# Tuning a minibinder against an Acaryochloris DUF2808 protein

A tyrosine sits at the centre of this site, on a loop of a DUF2808 domain-containing protein from Acaryochloris. Around it lie arginines, a lysine, aspartates and phenylalanines, which a 63-residue minibinder meets with its loops and third helix. Every structure and binding effect here is inferred by computation, not observed in an experiment.

Target (possibly one domain of the protein): MTTEVKSGVAMAVKARIFGSLVASLAAFVPSATQAVQLADGTVHFVGVPRLLQARTTNKDAGDFGATYYFTLSVPDDAGEPLQRVMFEQREGLNRVKFLPQRTRAFADQRRRQPVIPSDVQIDEQGRVSVWFDPPIAPGETLVVGLRPRRNPYTDGVYLFGVTAFPAGEKSQGQFLGFGRLHFYDNFRFHSAW

Starting binder: QLPGFNFDGLSAETLEEIYARYGDDPDALLAGLRQAARDEPDLDDDDARGIAIVIRKYYRRQQ

Predicted starting complex, target first:
Amino acid sequence: MTTEVKSGVAMAVKARIFGSLVASLAAFVPSATQAVQLADGTVHFVGVPRLLQARTTNKDAGDFGATYYFTLSVPDDAGEPLQRVMFEQREGLNRVKFLPQRTRAFADQRRRQPVIPSDVQIDEQGRVSVWFDPPIAPGETLVVGLRPRRNPYTDGVYLFGVTAFPAGEKSQGQFLGFGRLHFYDNFRFHSAW
Amino acid sequence: QLPGFNFDGLSAETLEEIYARYGDDPDALLAGLRQAARDEPDLDDDDARGIAIVIRKYYRRQQ
Repeated sequence: MTTEVKSGVAMAVKARIFGSLVASLAAFVPSATQAVQLADGTVHFVGVPRLLQARTTNKDAGDFGATYYFTLSVPDDAGEPLQRVMFEQREGLNRVKFLPQRTRAFADQRRRQPVIPSDVQIDEQGRVSVWFDPPIAPGETLVVGLRPRRNPYTDGVYLFGVTAFPAGEKSQGQFLGFGRLHFYDNFRFHSAW
Repeated sequence: QLPGFNFDGLSAETLEEIYARYGDDPDALLAGLRQAARDEPDLDDDDARGIAIVIRKYYRRQQ
């Protein structure tokens, strides 16, 4: 991306004194073009955040009381702080439904410092977005705990796509991969009695 | 008999009755579960299908 913006300037060198000056004035129009080139004001991470772990506190199918923890690193060279994380279930035979008001988070800078999400939204597809204000700084490790109403009824592998967004009005999301959770048949919970 | 598995308001007894009525027929069982779940605010059609899978799996293991 960056490479393309600049080649045009290099060609200006061949514009001799005569053409250069006039072209320079016409190039002031390119200032508006440069604004369009930067464009659209989109914001991206430089160093990409990483999804380090996904785990559940309870792996029994159909059970209650679980929290699904997702650990993300925001690298020192991210260039932008992290403002939002989005979670989307992409695989699994039963759709998990989350309780947005019970979402929790920690910044692991100095170990387990709580972070209160500034907002949590669930859309019609059940995708969960968790917002942070102030955004999570580069160099931090963020842990997000999503609270399902219950574990899925069917055993098997459940994949949650995780996307991180930098701060900014036109921030661009970076897909980090899948958090993988595995749930097991819960036939034994009755026999515990 | 199903373990004391709680399916968001559908009791084990209700699920046994549904399975006894509709048997191992996946379409009939699903339809019966959707009907039984109709008045349960925390269950939807996806949940009814998940429950059908679980109870069919449970009863087949008893063969």

All mutations are in the binder. Each mutant is built on and compared with the template, meaning the best design so far.

## 1. Position 8

The first mutant has tyrosine in place of Asp8, a loop residue that forms salt bridges with target Arg149 and Arg150 and a hydrogen bond with the central Tyr153. Computed binding goes down, so the starting design remains the template. The mutant has no reliable pose, but a bulky, neutral ring is probably a poor substitute for an acid beside arginines.

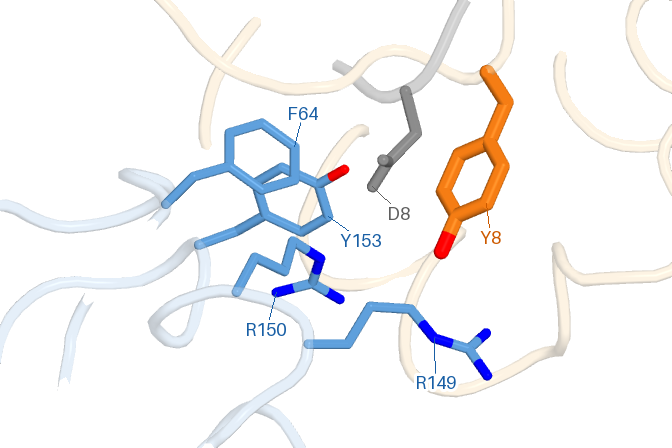
Tyrosine in place of Asp8 near target Arg149, Arg150 and Tyr153, with the old side chain gray, the new one orange and target residues blue. In every panel, a dashed line is a polar contact in that particular model; the text counts only contacts that most of the models share.

## 2. Positions 5 and 6

In the same loop, tyrosine goes in place of Phe5 and histidine in place of Asn6. Phe5 rests against target Ala61, Gly62 and Asn186, while Asn6 only grazes Phe64 and Tyr153.

This pair is predicted to strengthen binding greatly, and the mutant becomes the template. Tyr5 keeps the old contacts and adds target Tyr153 and Phe187. His6 hydrogen-bonds to Asp63, lies against Asp63 and Phe64, and uses its backbone to bond with Tyr153 and the Gly62 backbone. The binder loop seems better anchored, though this comparison cannot divide the credit.

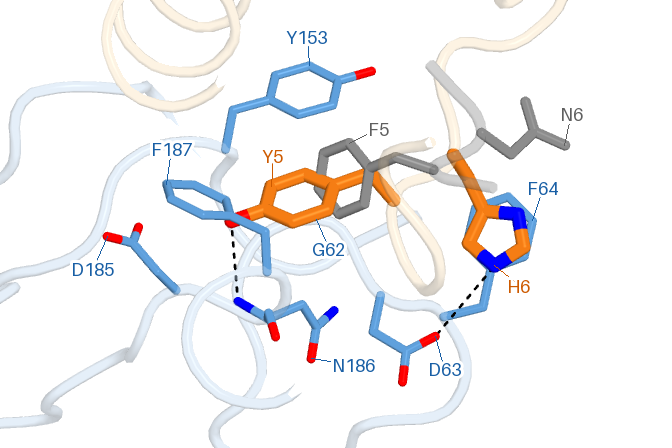
Tyrosine in place of Phe5 and histidine in place of Asn6, with target Gly62, Asp63, Phe64, Tyr153 and Phe187.

## 3. Position 43

Next is threonine in place of Leu43, a loop residue in faint contact with target Arg150 and Tyr153. The mutant is far less likely to bind, by the model, and is dropped. No convincing pose emerges, and such light contacts do not explain the loss. Perhaps leucine supports the binder's own fold.

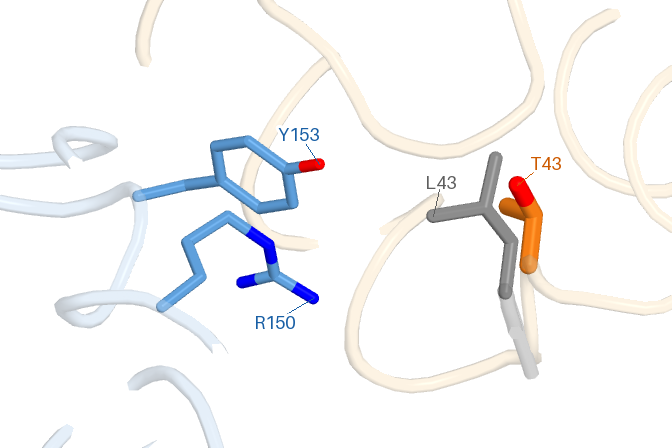
Threonine in place of Leu43, overlaid on the template's pose beside target Arg150 and Tyr153.

## 4. Positions 5 and 44

Here serine goes in place of Tyr5 and glutamate in place of Asp44. The tyrosine spans target Ala61, Gly62, Tyr153, Asn186 and Phe187, and the aspartate pairs with Lys97. Computed binding falls steeply, so the template stays. The model cannot place this mutant with confidence. Losing the ring looks like the harsher change, but the longer acid may contribute.

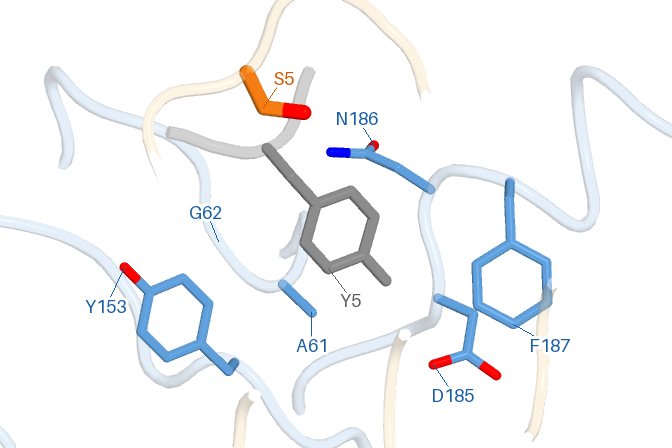
Serine in place of Tyr5, overlaid on the template's pose among target Ala61, Gly62, Tyr153, Asn186 and Phe187.

## 5. Position 42

This mutant carries glutamine in place of Asp42, a loop residue that leans on target Arg149 and forms a salt bridge with it. It is predicted to bind more tightly and takes over as template. Gln42 still lies against Arg149, now with a hydrogen bond. A neutral amide may suit this spot because the binder's Asp8 already offers that arginine a charge.

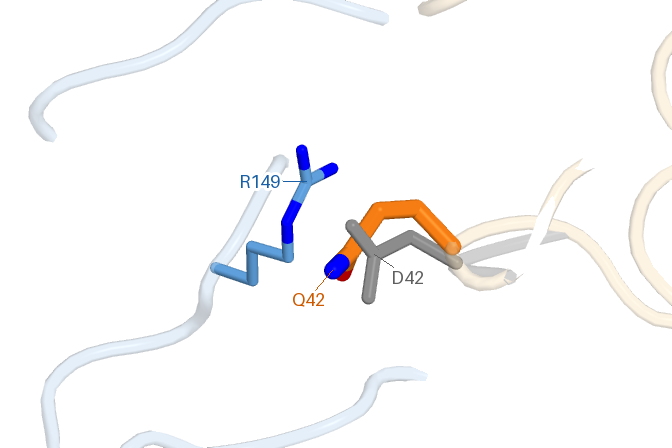
Glutamine in place of Asp42, beside target Arg149.

## 6. Positions 5, 6 and 32

Phenylalanine in place of Tyr5 and asparagine in place of His6 restore the starting residues, alongside alanine in place of Gly32 in helix 2, off the interface. In this template Tyr5 adds hydrogen bonds with target Asp185 and the Asn186 backbone to its packing, and His6 holds Gly62, Asp63, Phe64 and Tyr153.

The combination is predicted to weaken binding greatly and is discarded. Phe5 touches only Ala61 and Phe187, and Asn6 lets go of Gly62 and Asp63. A looser loop is the likely cause, although Ala32 cannot be cleared.

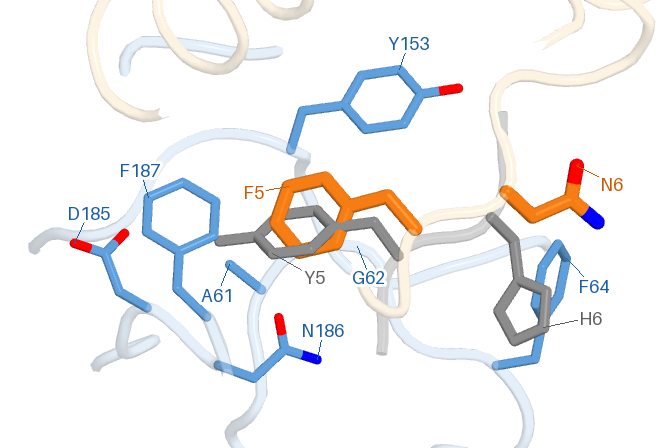
Phenylalanine in place of Tyr5 and asparagine in place of His6, with target Ala61, Gly62, Phe64, Asp185 and Asn186.

## 7. Position 51

In helix 3, valine goes in place of Ile51, which sits against target Tyr153. Computed binding drops sharply, and isoleucine stays. Val51 still reaches Tyr153, so the contacts alone do not account for this. The missing methylene may loosen the fit around the ring or within the binder's core.

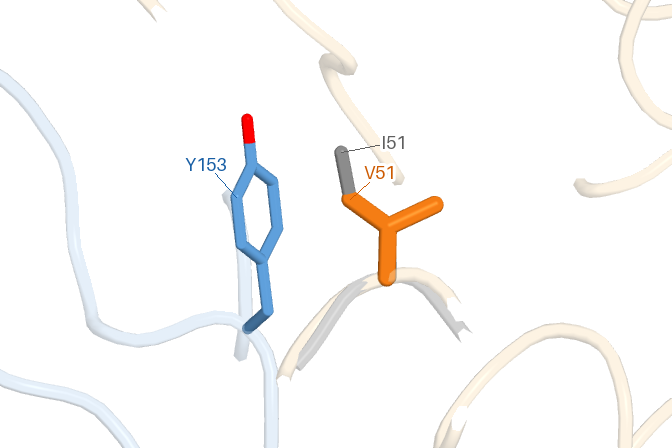
Valine in place of Ile51, next to target Tyr153.

## 8. Positions 54, 61 and 62

The binder's third helix takes tyrosine in place of Val54, tyrosine in place of Arg61 and arginine in place of Gln62. Val54 and Arg61 touch target Phe187, while Gln62 has no lasting contact.

The mutant is predicted to bind much more weakly and is set aside. Both new tyrosines reach Phe187, with Tyr54 hydrogen-bonding to target Asn186 and Tyr61 to the backbone of Phe187 and Ser191. However, the binder's Tyr5 loses target Ala61, Gly62 and its bond to Asn186. The added bulk may displace that loop.

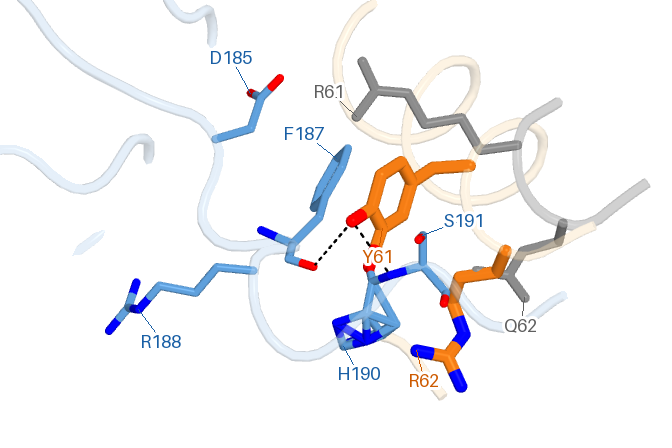
Tyrosine in place of Arg61 and arginine in place of Gln62, near target Phe187, His190 and Ser191.

## 9. Position 5

Phenylalanine in place of Tyr5, on its own, removes just the hydroxyl from the residue bonded to target Asp185 and Asn186. This is predicted to weaken binding by a wide margin, so Tyr5 is kept. Phe5 makes no stable target contact, and the neighbouring His6 loses Gly62 and Asp63. The hydroxyl seems to position this whole stretch of loop.

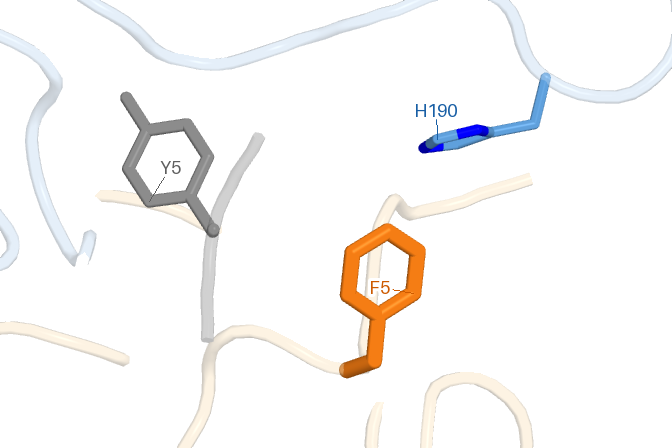
Phenylalanine in place of Tyr5 near target His190, with the template overlaid on the mutant's pose.

## 10. Positions 49 and 57

Helix 3 now gets tyrosine in place of Arg49 and arginine in place of Lys57. Arg49 hydrogen-bonds to the backbone of target Leu93. Lys57 bridges Asp155 and Asp185 and lies along Phe187.

By the model, the mutant is much less likely to bind, and the template holds. Tyr49 merely brushes Leu93, and Arg57 keeps only Asp155. Lysine's compact charged tip may fit between the acids better, but either mutation could be responsible.

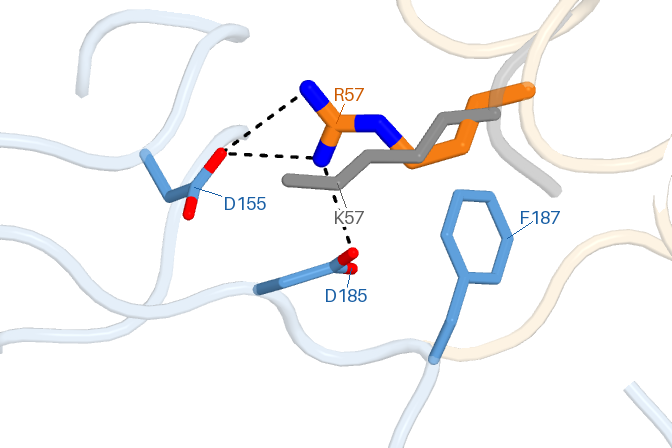
Arginine in place of Lys57, with target Asp155, Asp185 and Phe187.

## 11. Positions 6, 54 and 62

This mutant has tyrosine in place of His6, glutamate in place of Val54 and threonine in place of Gln62. His6 holds the target's Gly62 to Phe64 stretch, Val54 touches Phe187, and the binder's Gln62 is free. Computed binding goes far down, and none is adopted. With no trustworthy pose, the suspects include the lost histidine bond to Asp63 and a charge next to hydrophobic Phe187.

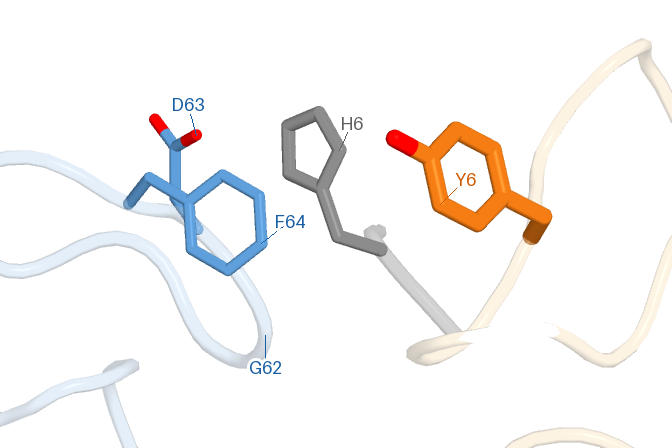
Tyrosine in place of His6, overlaid on the template's pose beside target Gly62, Asp63 and Phe64.

## 12. Positions 7 and 46

Tyrosine in place of Phe7 is paired with histidine in place of Asp46. Phe7 contacts target Tyr153, while Asp46 in helix 3 hydrogen-bonds to Asn94 and the Arg95 backbone. The pair is predicted to weaken binding severely and is not kept. The pose is uncertain. Histidine may fail to accept the same hydrogen bonds, or the new hydroxyl may lack room.

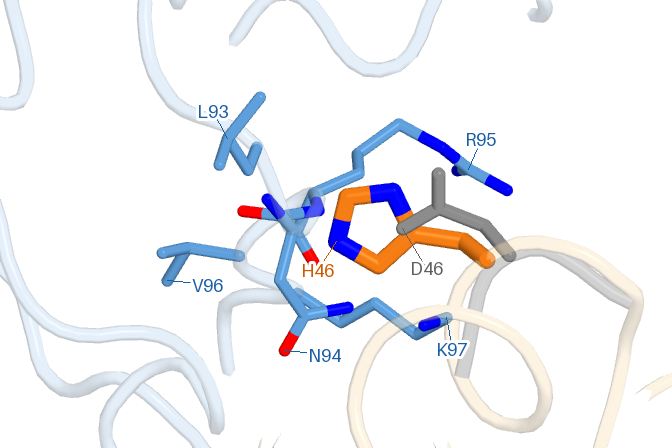
Histidine in place of Asp46, overlaid on the template's pose near target Asn94, Arg95 and Lys97.

## 13. Positions 2 and 58

Glutamine goes in place of Leu2 and tryptophan in place of Tyr58, both of which touch target Phe187. The result is predicted to bind far more weakly, leaving the template unchanged. Trp58 adds target Phe189, but Gln2 leaves the interface, Tyr5 and His6 lose Gly62, and Tyr5's bond to Asn186 goes. As in mutant 8, extra bulk near Phe187 may unsettle the loop, though losing leucine could do the same.

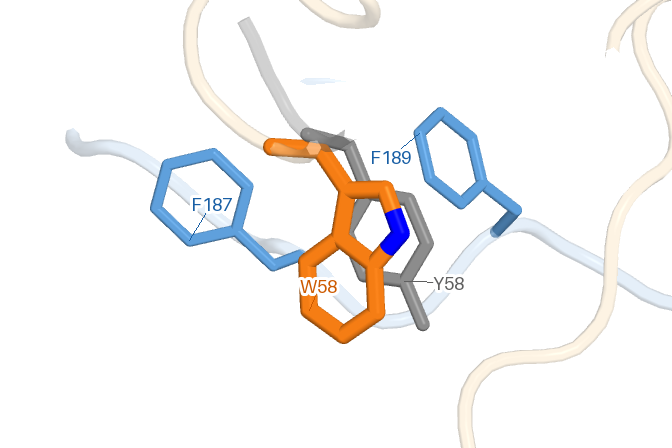
Tryptophan in place of Tyr58, with target Phe187 and Phe189.

## 14. Positions 44, 47 and 51

The mutations are glutamate in place of Asp44, methionine in place of Asp47 and threonine in place of Ile51. Asp44 pairs with target Lys97. Asp47 bridges Lys97 and Arg150, bonds to Asn94 and, like Ile51, touches Tyr153.

Computed binding goes down heavily, and the mutant is dropped. No pose is dependable. Methionine cannot replace Asp47's salt bridges, and mutant 7 suggests that shrinking Ile51 is costly too.

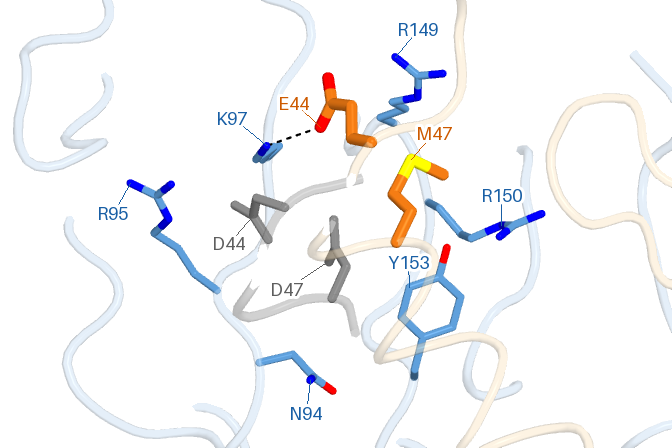
Methionine in place of Asp47 and glutamate in place of Asp44, near target Asn94, Lys97, Arg150 and Tyr153.

## 15. Positions 6, 47 and 53

Here we have tyrosine in place of His6, histidine in place of Asp47 and phenylalanine in place of Ile53. His6 grips target Asp63 and its neighbours, Asp47 engages Lys97 and Arg150, and Ile53 rests on Thr154. The model finds this mutant far less likely to bind, so the template stands. Its placement is unresolved. Disrupting both polar anchors could explain the result, as could crowding at Thr154.

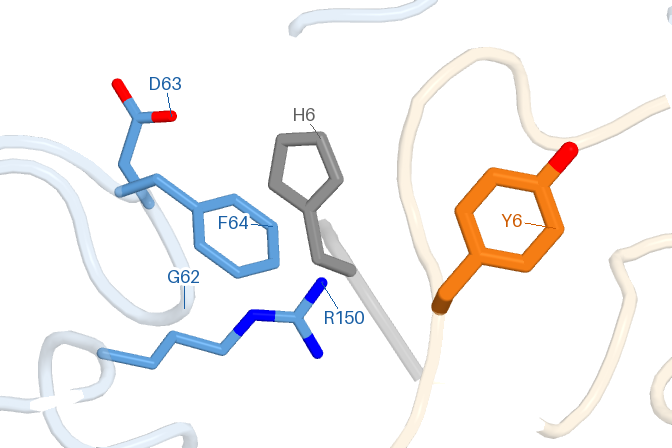
Tyrosine in place of His6, with target Gly62, Asp63, Phe64 and Arg150.

## 16. Positions 8, 35 and 50

This mutant combines glutamate in place of Asp8, glutamate in place of Gln35 and alanine in place of Gly50. Asp8 currently pairs with target Arg149 only, Gln35 in helix 2 is off the interface, and Gly50 in helix 3 skims Tyr153 and Thr154.

Computed binding goes up, and all three mutations enter the template. Glu8 reaches both Arg149 and Arg150, Ala50 nestles against Asn94 and Tyr153, and Glu35 stays clear of the target. The binder's Leu43 and Val54 also close on Tyr153, while Arg49 loses Leu93. Longer reach and snugger packing are plausible reasons, but no mutation is tested alone.

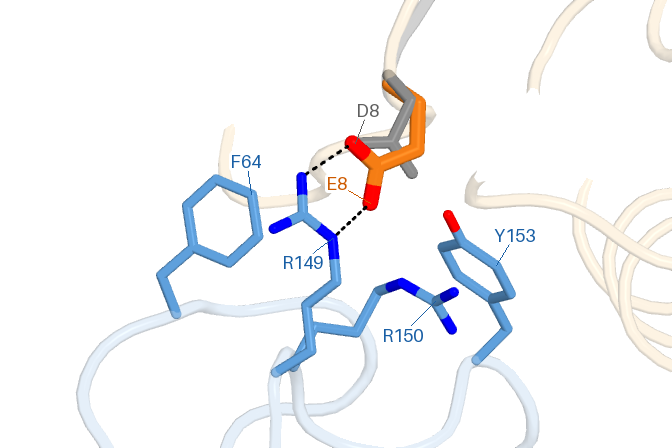
Glutamate in place of Asp8, with target Phe64, Arg149, Arg150 and Tyr153.

## 17. Position 42

Glutamate in place of Gln42 puts a charge on the residue that hydrogen-bonds to target Arg149. This is predicted to weaken binding, so glutamine stays. Glu42 forms a salt bridge with Arg149, but the binder's Glu8 loses Arg150. Both acids tried here fare worse than the amide, which suggests competition with the acid at position 8.

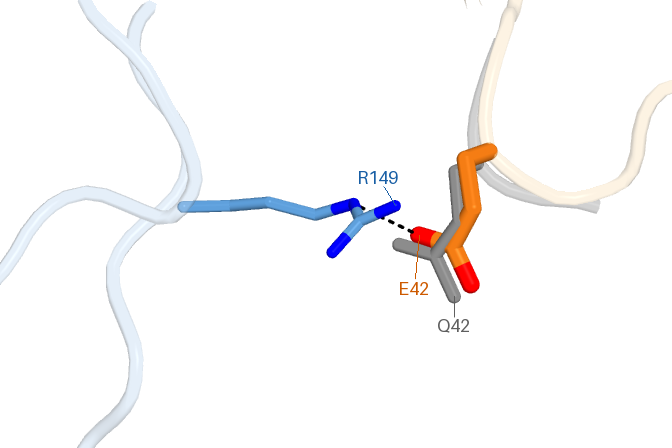
Glutamate in place of Gln42, beside target Arg149.

## What this target wants

The best design is mutant 16, which carries Tyr5, His6, Glu8, Glu35, Gln42 and Ala50. It has a confidently modelled interface and is predicted to bind far more tightly than the start.

Final binder: QLPGYHFEGLSAETLEEIYARYGDDPDALLAGLREAARDEPQLDDDDARAIAIVIRKYYRRQQ

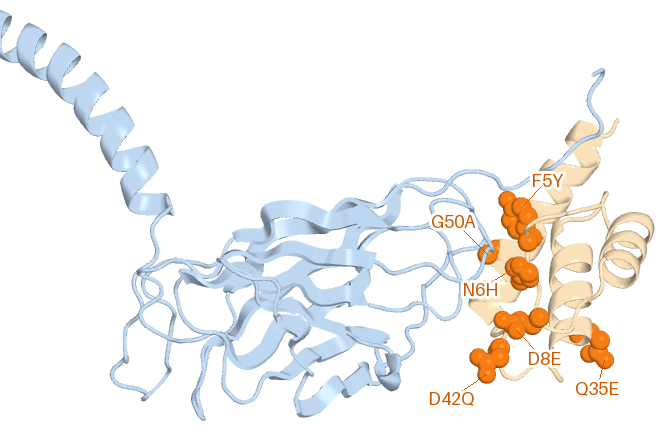
The final complex, with the target pale blue, the binder pale orange and side chains that differ from the start as orange spheres.

The predictions favor a hydrophobic cradle for target Tyr153, built from binder Phe7, Leu43, Ala50, Ile51 and Val54. Even modest trimming at 43 or 51 is costly. They also favor a firmly anchored N-terminal loop, with tyrosine at 5 bonding to target Asn186 and, on less direct evidence, histidine at 6 facing Asp63.

Around that core, the preferred designs put an acid at 8 for target Arg149 and Arg150, with neutral glutamine at 42. They keep aspartates at 44, 46 and 47 for Asn94, Arg95, Lys97 and Arg150, and lysine at 57 between Asp155 and Asp185, although these are only changed in combinations.

The predictions argue against removing Tyr5's hydroxyl or adding an acid at 42. More tentatively, they disfavor larger aromatics near target Phe187, where new contacts come with a weaker modelled hold by the N-terminal loop.